Researcher: The target is a bacterial SnoaL-like domain-containing protein, possibly just one domain of it: MKASVINQNSANETLIRELYRIAEEQDTQGFVDLFAEDGYFWDVSAGTKYYGQDIGKTVDVYATAFPDMHRELYDLYVLENENTVVVELSLNGTHKGPLELPSGTIPATNKTMQTPCCDVFKIENGKIKSFHCYTAATILLGQLGIF

The starting antibody Fv, with its heavy chain (HC) and light chain (LC) each numbered sequentially, is: VH: QVQLQESGPGLVAPSQSLSITCTVSGFEDDDYTINWVRQPPGKGLEWLGMIRGNGGTRYNSALKSRLSISKDNSKSQVFLKMNSLHTDDTARYYCARREKQALEYWGQGTTVTVSS VL: DIVLTQSPASLSASVGETVTITCRASGNINKKLAWYQQKQGKSPQLLVYYATLLADGVPSRFSGSGSGTQYSLKINSLQPDDFGSYYCQHVSYPITFGGGTKLEIK

Here is the predicted structure of the unmutated complex.
């Protein structure tokens, strides 16, 4: 195994773990700064892509709705030849504020979320080029008592 | 028990440098962000800068040319260095750990007096 | 950088009174504001985060409110232990603090 391959793999994993730590602190500008200038966040279950400073809305919406938001990372996969990181995790928190989605706003329910999610990252030049977020929305809405 | 503790030089002459150490203990994770804040006697709080778990830093723009923040994860220590001291740099210096949308844990602070 | 204008700079009140301290931001900070209490000779202690949420162990007589550029800290039924200085803080980097409010016994 060559040192350059190990260093590149470690660098991509390090970047993505830093993204989750910054998100844990709800440091919105720090989160945005990890993206390439033309990078984007795709909230796949909501059907919305965010570019530039608008990427920060993905942190702020959930911080408003779940001030105690916590991401539990189960597995992190590094695809060395594809500059890709895939993460399986859960989104956890108590619904204490309005959840503003493109489809509408869900008033605080005081119910607990523990929602599976899969995040897929493409990385270029040490920056996130794309972040595809596959939240298990049916589970989330069921946990909030919407149905 | 969560604790942050600052240690610094006490008295320093103008034009010299100060170095302050923040020792962090009682946390289960090593991946934390430390902020530095100072308070001149009888005055308000002024943010100086921060260092993330991965070593990334941000600084107060008015002071950036004189500040350096670094860390040693193996010793759970964070360091503040300020060069070219003025008497206006006399203050109590705090380190604080960020949790979510706040600086939740603060050290007791250490007083640095800049005087001839 | 966000400038926080805190008022009043000082306030005298009696035990049992209700007081309100305000913090105005130079731009929209989206509730990213914390309130701290600092007693003489002590480190700041967190009271409120995300504009409205009480930190653990903070008595319910404290409350935060506001959105956009206008924020307030209200203290109902002042107790002797509530006298000291209060600071608002914008928590996005670069962090800024309000100028402080000294709350004194009347």
């Amino acid at each position: 195994m060559k040192a350059s391959v190990i260093n590149q793999n470690s660098a991509n994993e390090t970047l993505i773990r830093e993204l989750y730590r910054i998100a844990e602190e709800q440091d919105t500008q720090g989160f945005v700064d990890l993206f390439a200038e033309d990078g984007y966040f795709w909230d796949v279950s909501a059907g919305t892509k965010y570019y530039g400073q608008d990427i920060g809305k993905t942190v702020d919406v959930y911080a408003t709705a779940f001030p105690d938001m916590h991401r539990e990372l189960y597995d992190l996969y590094v695809l060395e030849n594809e500059n890709t990181v895939v993460v399986e995790l859960s989104l956890n928190g108590t619904h204490k504020g309005p959840l503003e989605l493109p489809s509408g706003t869900i008033p605080a329910t005081n119910k607990t979320m523990q929602t599976p999610c899969c995040d897929v990252f493409k990385i270029e030049n040490g920056k996130i080029k794309s972040f595809h977020c596959y939240t298990a929305a049916t589970i989330l809405l069921g946990q909030l008592g919407i149905f | 028990q969560v604790q942050l503790q600052e240690s610094g030089p006490g008295l320093v002459a103008p034009s010299q440098s100060l170095s302050i150490t923040c020792t962090v203990s009682g946390f289960e994770d090593d991946d934390y962000t430390i902020n530095w804040v100072r308070q001149p006697p009888g005055k308000g709080l002024e943010w100086l800068g921060m260092i993330r778990g991965n070593g990334g830093t941000r600084y107060n723009s008015a002071l950036k040319s004189r500040l350096s923040i670094s860390k040693d994860n193996s010793k759970s220590q964070v360091f503040l260095k300020m060069n070219s001291l003025h008497t206006d740099d006399t203050a109590r210096y705090y380190c604080a750990r960020r949790e979510k949308q706040a600086l939740e844990y603060w050290g007791q602070g250490t007083t640095v007096t800049v005087s001839s | 950088d966000i400038v926080l204008t805190q008022s009043p700079a000082s306030l005298s009140a009696s035990v049992g009174e209700t007081v309100t301290i305000t913090c105005r931001a130079s731009g929209n900070i989206n509730k990213k504001l914390a309130w701290y209490q600092q007693k003489q000779g002590k480190s700041p202690q967190l009271l409120v985060y995300y504009a409205t949420l009480l930190a653990d162990g903070v008595p319910s007589r404290f409350s935060g409110s506001g959105s956009g550029t206008q924020y307030s800290l209200k203290i109902n039924s002042l107790q002797p232990d509530d006298f000291g200085s209060y600071y608002c803080q914008h928590v996005s980097y670069p962090i800024t603090f309000g100028g402080g409010t000294k709350l004194e016994i009347k």

Modeller: All structures and binding changes here are computed predictions, not lab measurements.

Researcher: What happens in the first trial, HC Thr33Asn/Gly53Asp?

Modeller: It scores far below the starting design, which remains the baseline. HC Thr33, in CDR-H1, normally hydrogen bonds to Glu25 on a target helix, while HC Gly53, in CDR-H2, has no consistent contact. The variant cannot be placed reliably on the target. Asparagine may miss that hydrogen bond, or aspartate may be unwelcome near an acidic surface, but the paired swaps leave the cause open.

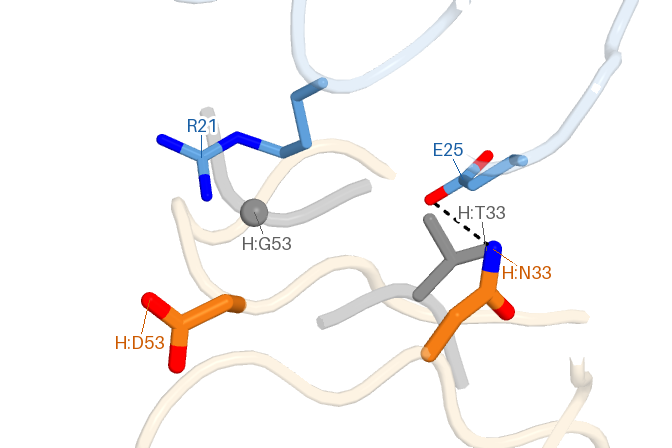
HC Thr33Asn/Gly53Asp is shown with target Arg21 and Glu25, with old side chains in gray, new ones in orange and target residues in blue. Throughout, dashed lines are the polar contacts of just the one model drawn; a bond that most other predictions lack is treated as absent in the text.

Researcher: How about HC Asn54Arg/Arg98Phe?

Modeller: The pair is predicted to diminish binding sharply. In the baseline, HC Asn54 in CDR-H2 rests against target Glu18, and HC Arg98 in CDR-H3 lies along target Glu25 and hydrogen bonds to its backbone. No trustworthy arrangement emerges for the variant. Phenylalanine cannot donate that side-chain hydrogen bond, and arginine may be too bulky at HC 54, so either could be responsible.

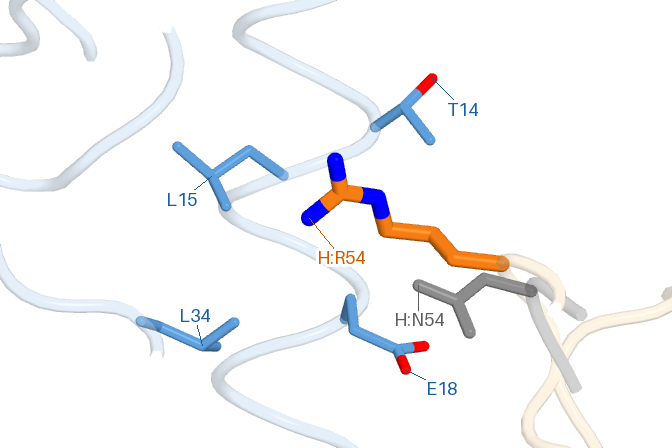
HC Asn54Arg is shown with target Thr14, Leu15, Glu18 and Leu34.

Researcher: What does LC Lys32Gln do?

Modeller: Its predicted effect is strongly negative. LC Lys32, in CDR-L1, bridges separate stretches of the target, with a hydrogen bond to Thr28 and a salt bridge to Asp60. With glutamine, the binding mode becomes uncertain. Glutamine can still hydrogen bond, but it is shorter and neutral, which suggests that lysine's charge and reach matter here.

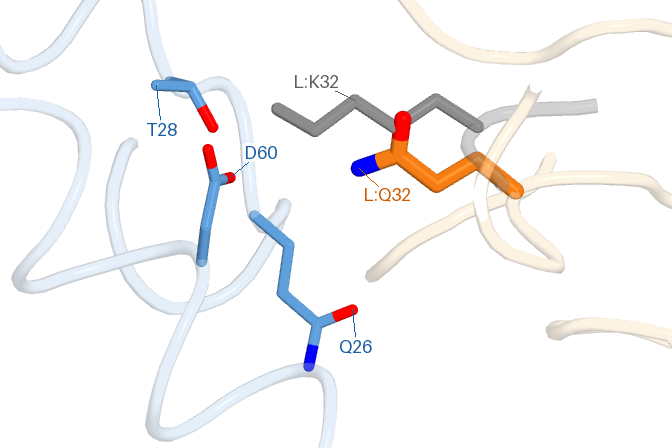
LC Lys32Gln is shown with target Gln26, Thr28 and Asp60.

Researcher: And HC Asn54Ala?

Modeller: It scores about level with the baseline and is not kept. Where asparagine leans on target Glu18, alanine only grazes Glu18 and Arg21. A close approach between the like charges of HC Asp31 and target Glu18 also disappears. A small loss of packing may offset a small electrostatic relief, and the asparagine amide seems dispensable.

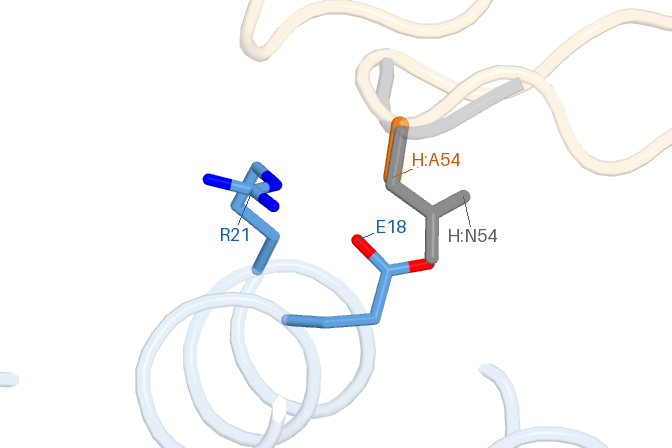
HC Asn54Ala is shown with target Glu18 and Arg21.

Researcher: How does HC Thr33Val fare?

Modeller: It comes out far behind in the prediction. The hydrogen bond from threonine to target Glu25 gives way to a complex too uncertain to read. Valine has nearly the same shape, with a methyl replacing the hydroxyl, so the hydroxyl looks important. Asparagine did not preserve the interface in the earlier pair either, though its partner swap clouds that comparison.

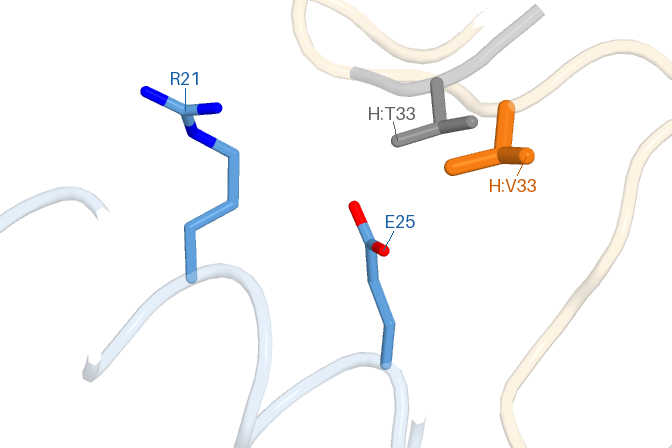
HC Thr33Val is shown with target Arg21 and Glu25.

Researcher: What about HC Arg98Met?

Modeller: This scores far below the baseline, and the antibody has no dependable placement. Methionine is long and flexible enough to mimic arginine's packing against target Glu25, but it has neither the positive charge nor a donor for the backbone hydrogen bond. Phenylalanine lacks both too, so I infer that a hydrophobic side chain is not enough here.

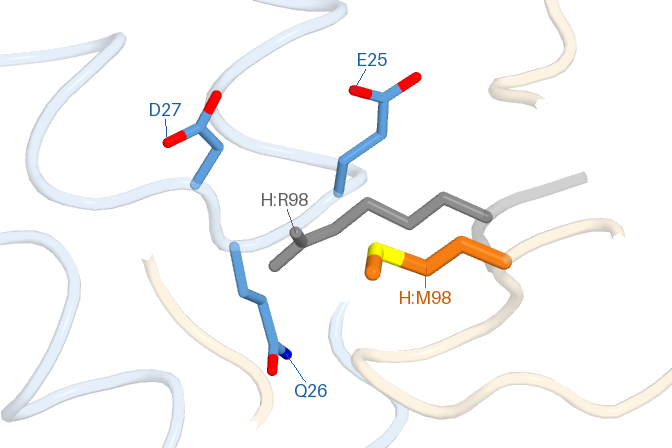
HC Arg98Met is shown with target Glu25, Gln26 and Asp27.

Researcher: What comes of HC Tyr32Asn, in CDR-H1?

Modeller: It is predicted to boost binding and becomes the baseline. The tyrosine makes only glancing contact with target Arg21, whereas asparagine settles against target Glu25. The smaller side chain may let the loop fit the helix more closely. HC Asp31 also no longer sits close to target Glu18, although the same relief brought no net gain with HC Asn54Ala.

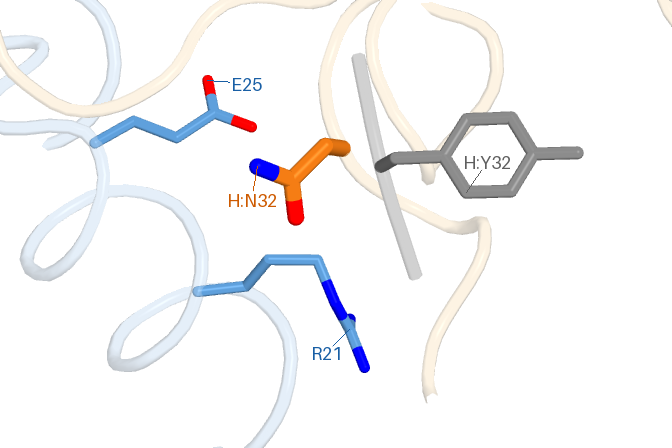
HC Tyr32Asn is shown with target Arg21 and Glu25.

Researcher: On that baseline, what does HC Gln101Glu/LC Tyr50Val give?

Modeller: The predicted effect is heavily negative. HC Gln101, in CDR-H3, nestles against Gln26 in a target loop and hydrogen bonds to it. LC Tyr50, in CDR-L2, does the same with Thr64 on a target helix. The variant's position on the target is unresolved. Glutamate loses the amide donor and adds negative charge near an acidic patch, while valine loses tyrosine's reach and hydroxyl. Their contributions cannot be separated.

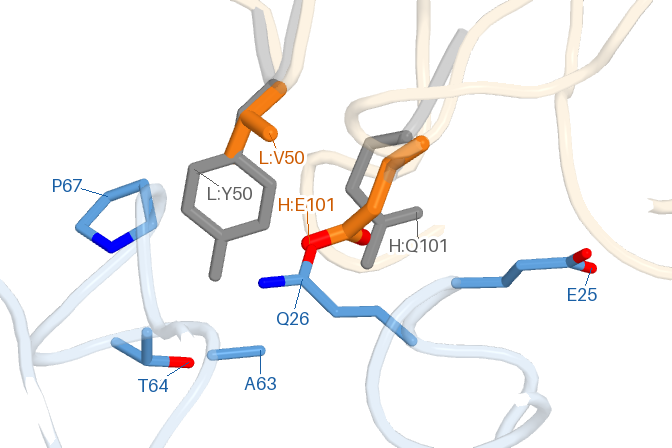
HC Gln101Glu/LC Tyr50Val, laid onto the earlier design's pose, is shown with target Glu25, Gln26, Ala63, Thr64 and Pro67.

Researcher: And if HC 32 changes again, with Asn32Gln?

Modeller: Glutamine comes out behind in the prediction, so asparagine stays. The amide is the same, but the side chain is one methylene longer, and the snug contact with target Glu25 fades to a light touch. Taken with the tyrosine result, this suggests that the spot suits a compact residue.

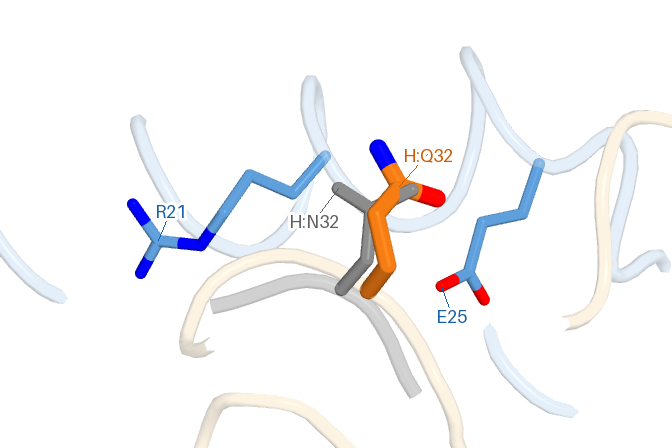
HC Asn32Gln is shown with target Arg21 and Glu25.

Researcher: What is the result of LC Tyr93Glu, in CDR-L3?

Modeller: It scores above the baseline and is carried forward. The tyrosine lies against target Asp27. Glutamate instead contacts target Gln29 and comes close to target Asp33, which should be repulsive. However, HC Arg58 gains a salt bridge to that same Asp33. The benefit may therefore be indirect, with a small shift at the interface allowing an ion pair that outweighs the repulsion.

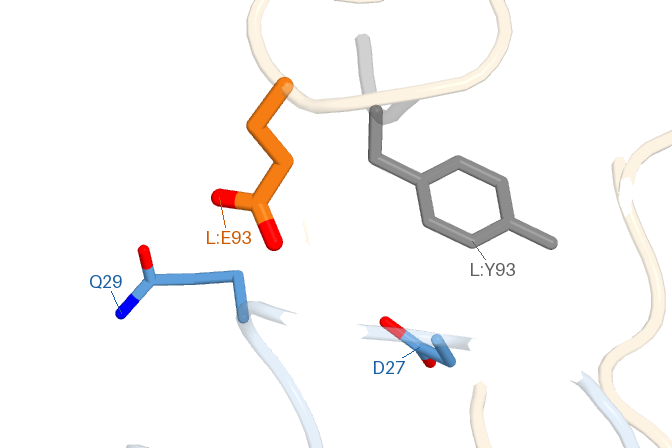
LC Tyr93Glu is shown with target Asp27 and Gln29.

Researcher: How does LC Leu53Met compare?

Modeller: Predicted binding is essentially unchanged, and leucine is retained. Both side chains, at this CDR-L2 position, sit against Pro67 in a target loop, and methionine also reaches target Lys96. Either seems to give the proline ring an adequate nonpolar partner, and the extra contact brings no evident benefit.

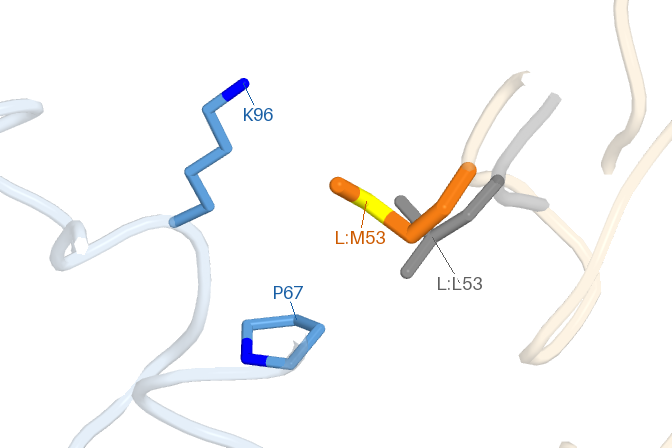
LC Leu53Met is shown with target Pro67 and Lys96.

Researcher: What about HC Arg52Tyr, in CDR-H2?

Modeller: It falls far behind in the prediction. Arginine forms a salt bridge with target Asp27. Tyrosine hydrogen bonds to that aspartate and presses against target Ile22, so its contacts look reasonable. Yet a neutral hydroxyl apparently cannot replace a positive charge facing this carboxylate, even with added packing.

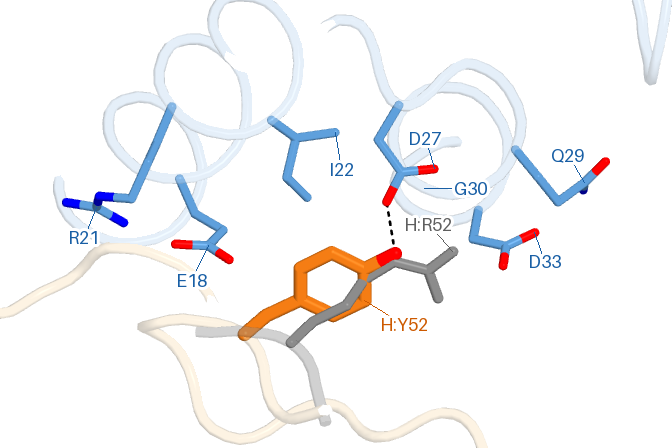
HC Arg52Tyr is shown with target Glu18, Arg21, Ile22, Asp27, Gln29, Gly30 and Asp33.

Researcher: What happens with LC Tyr50Lys?

Modeller: The swap is predicted to diminish binding, and the baseline stands. Tyrosine's hydrogen bond and packing with target Thr64 are exchanged for a hydrogen bond to target Gln26 and contact with target Pro67. HC Gln101 shifts its hydrogen bond from the Gln26 side chain to the backbone, and HC Arg98 gains a salt bridge with target Glu25. These gains do not seem to repay the loss at Thr64, which the valine variant probably suffered as well.

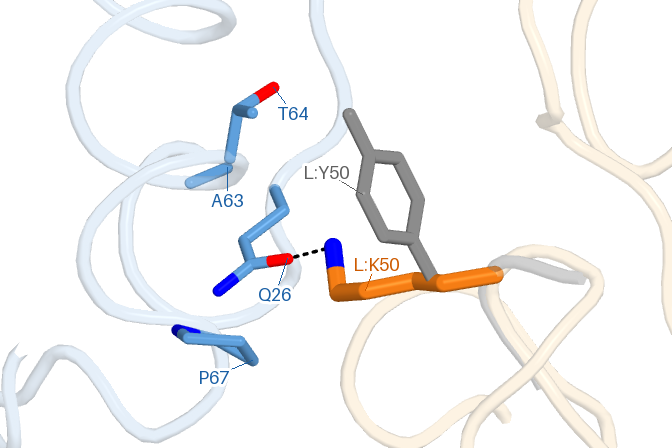
LC Tyr50Lys is shown with target Gln26, Ala63, Thr64 and Pro67.

Researcher: And HC Asp30Thr/Asn54Ala?

Modeller: The predicted effect is positive, and both swaps enter the baseline. HC 30, in CDR-H1, has no lasting target contact as either residue. HC Ala54 keeps the packing against target Glu18 and adds a hydrogen bond to it through its own backbone. Elsewhere, HC Asp29 gains a salt bridge to target Arg21, and HC Arg52 regains contact with target Ile22. Removing a negative charge may help the loops settle. Alanine alone made little difference earlier, but on a different baseline, so neither swap can take sole credit.

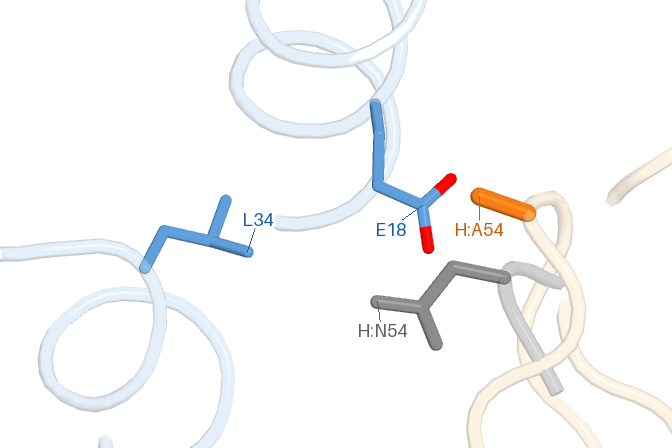
HC Asn54Ala is shown with target Glu18 and Leu34.

Researcher: Which design is best overall?

Modeller: The one combining HC Asp30Thr/Tyr32Asn/Asn54Ala with LC Tyr93Glu. It scores far above the start, with a confidently predicted interface, and its sequence is: VH: QVQLQESGPGLVAPSQSLSITCTVSGFEDTDNTINWVRQPPGKGLEWLGMIRGAGGTRYNSALKSRLSISKDNSKSQVFLKMNSLHTDDTARYYCARREKQALEYWGQGTTVTVSS VL: DIVLTQSPASLSASVGETVTITCRASGNINKKLAWYQQKQGKSPQLLVYYATLLADGVPSRFSGSGSGTQYSLKINSLQPDDFGSYYCQHVSEPITFGGGTKLEIK

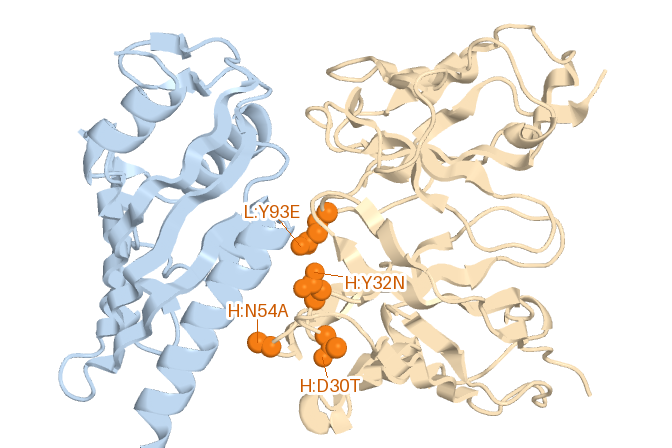
The whole final complex is shown with the target in pale blue, the binder in pale orange and side chains that differ from the start as orange spheres.

Researcher: So what does this target want from a binder?

Modeller: The predictions favor positive charges and hydrogen-bond donors placed precisely on a largely acidic surface. The clearest cases are HC Arg52 at target Asp27, LC Lys32 at target Thr28 and Asp60, and HC Arg98 and the HC Thr33 hydroxyl at target Glu25. HC Lys100 at target Glu24 and HC Gln101 at target Gln26 also look central, though neither is changed on its own.

Around that core, they favor a compact asparagine at HC 32, tyrosine at LC 50 for target Thr64, and leucine or methionine at LC 53 for target Pro67. Alanine is enough at HC 54. HC Asp29 and Asp31 complement target Arg21, and glutamate at LC 93 is favored, perhaps because it lets HC Arg58 pair with target Asp33.

Avoid neutralizing the core's positive residues, removing the HC 33 hydroxyl, lengthening HC 32 or trading away the contact with target Thr64. In these predictions, extra contacts do not make up for losing a well-matched one.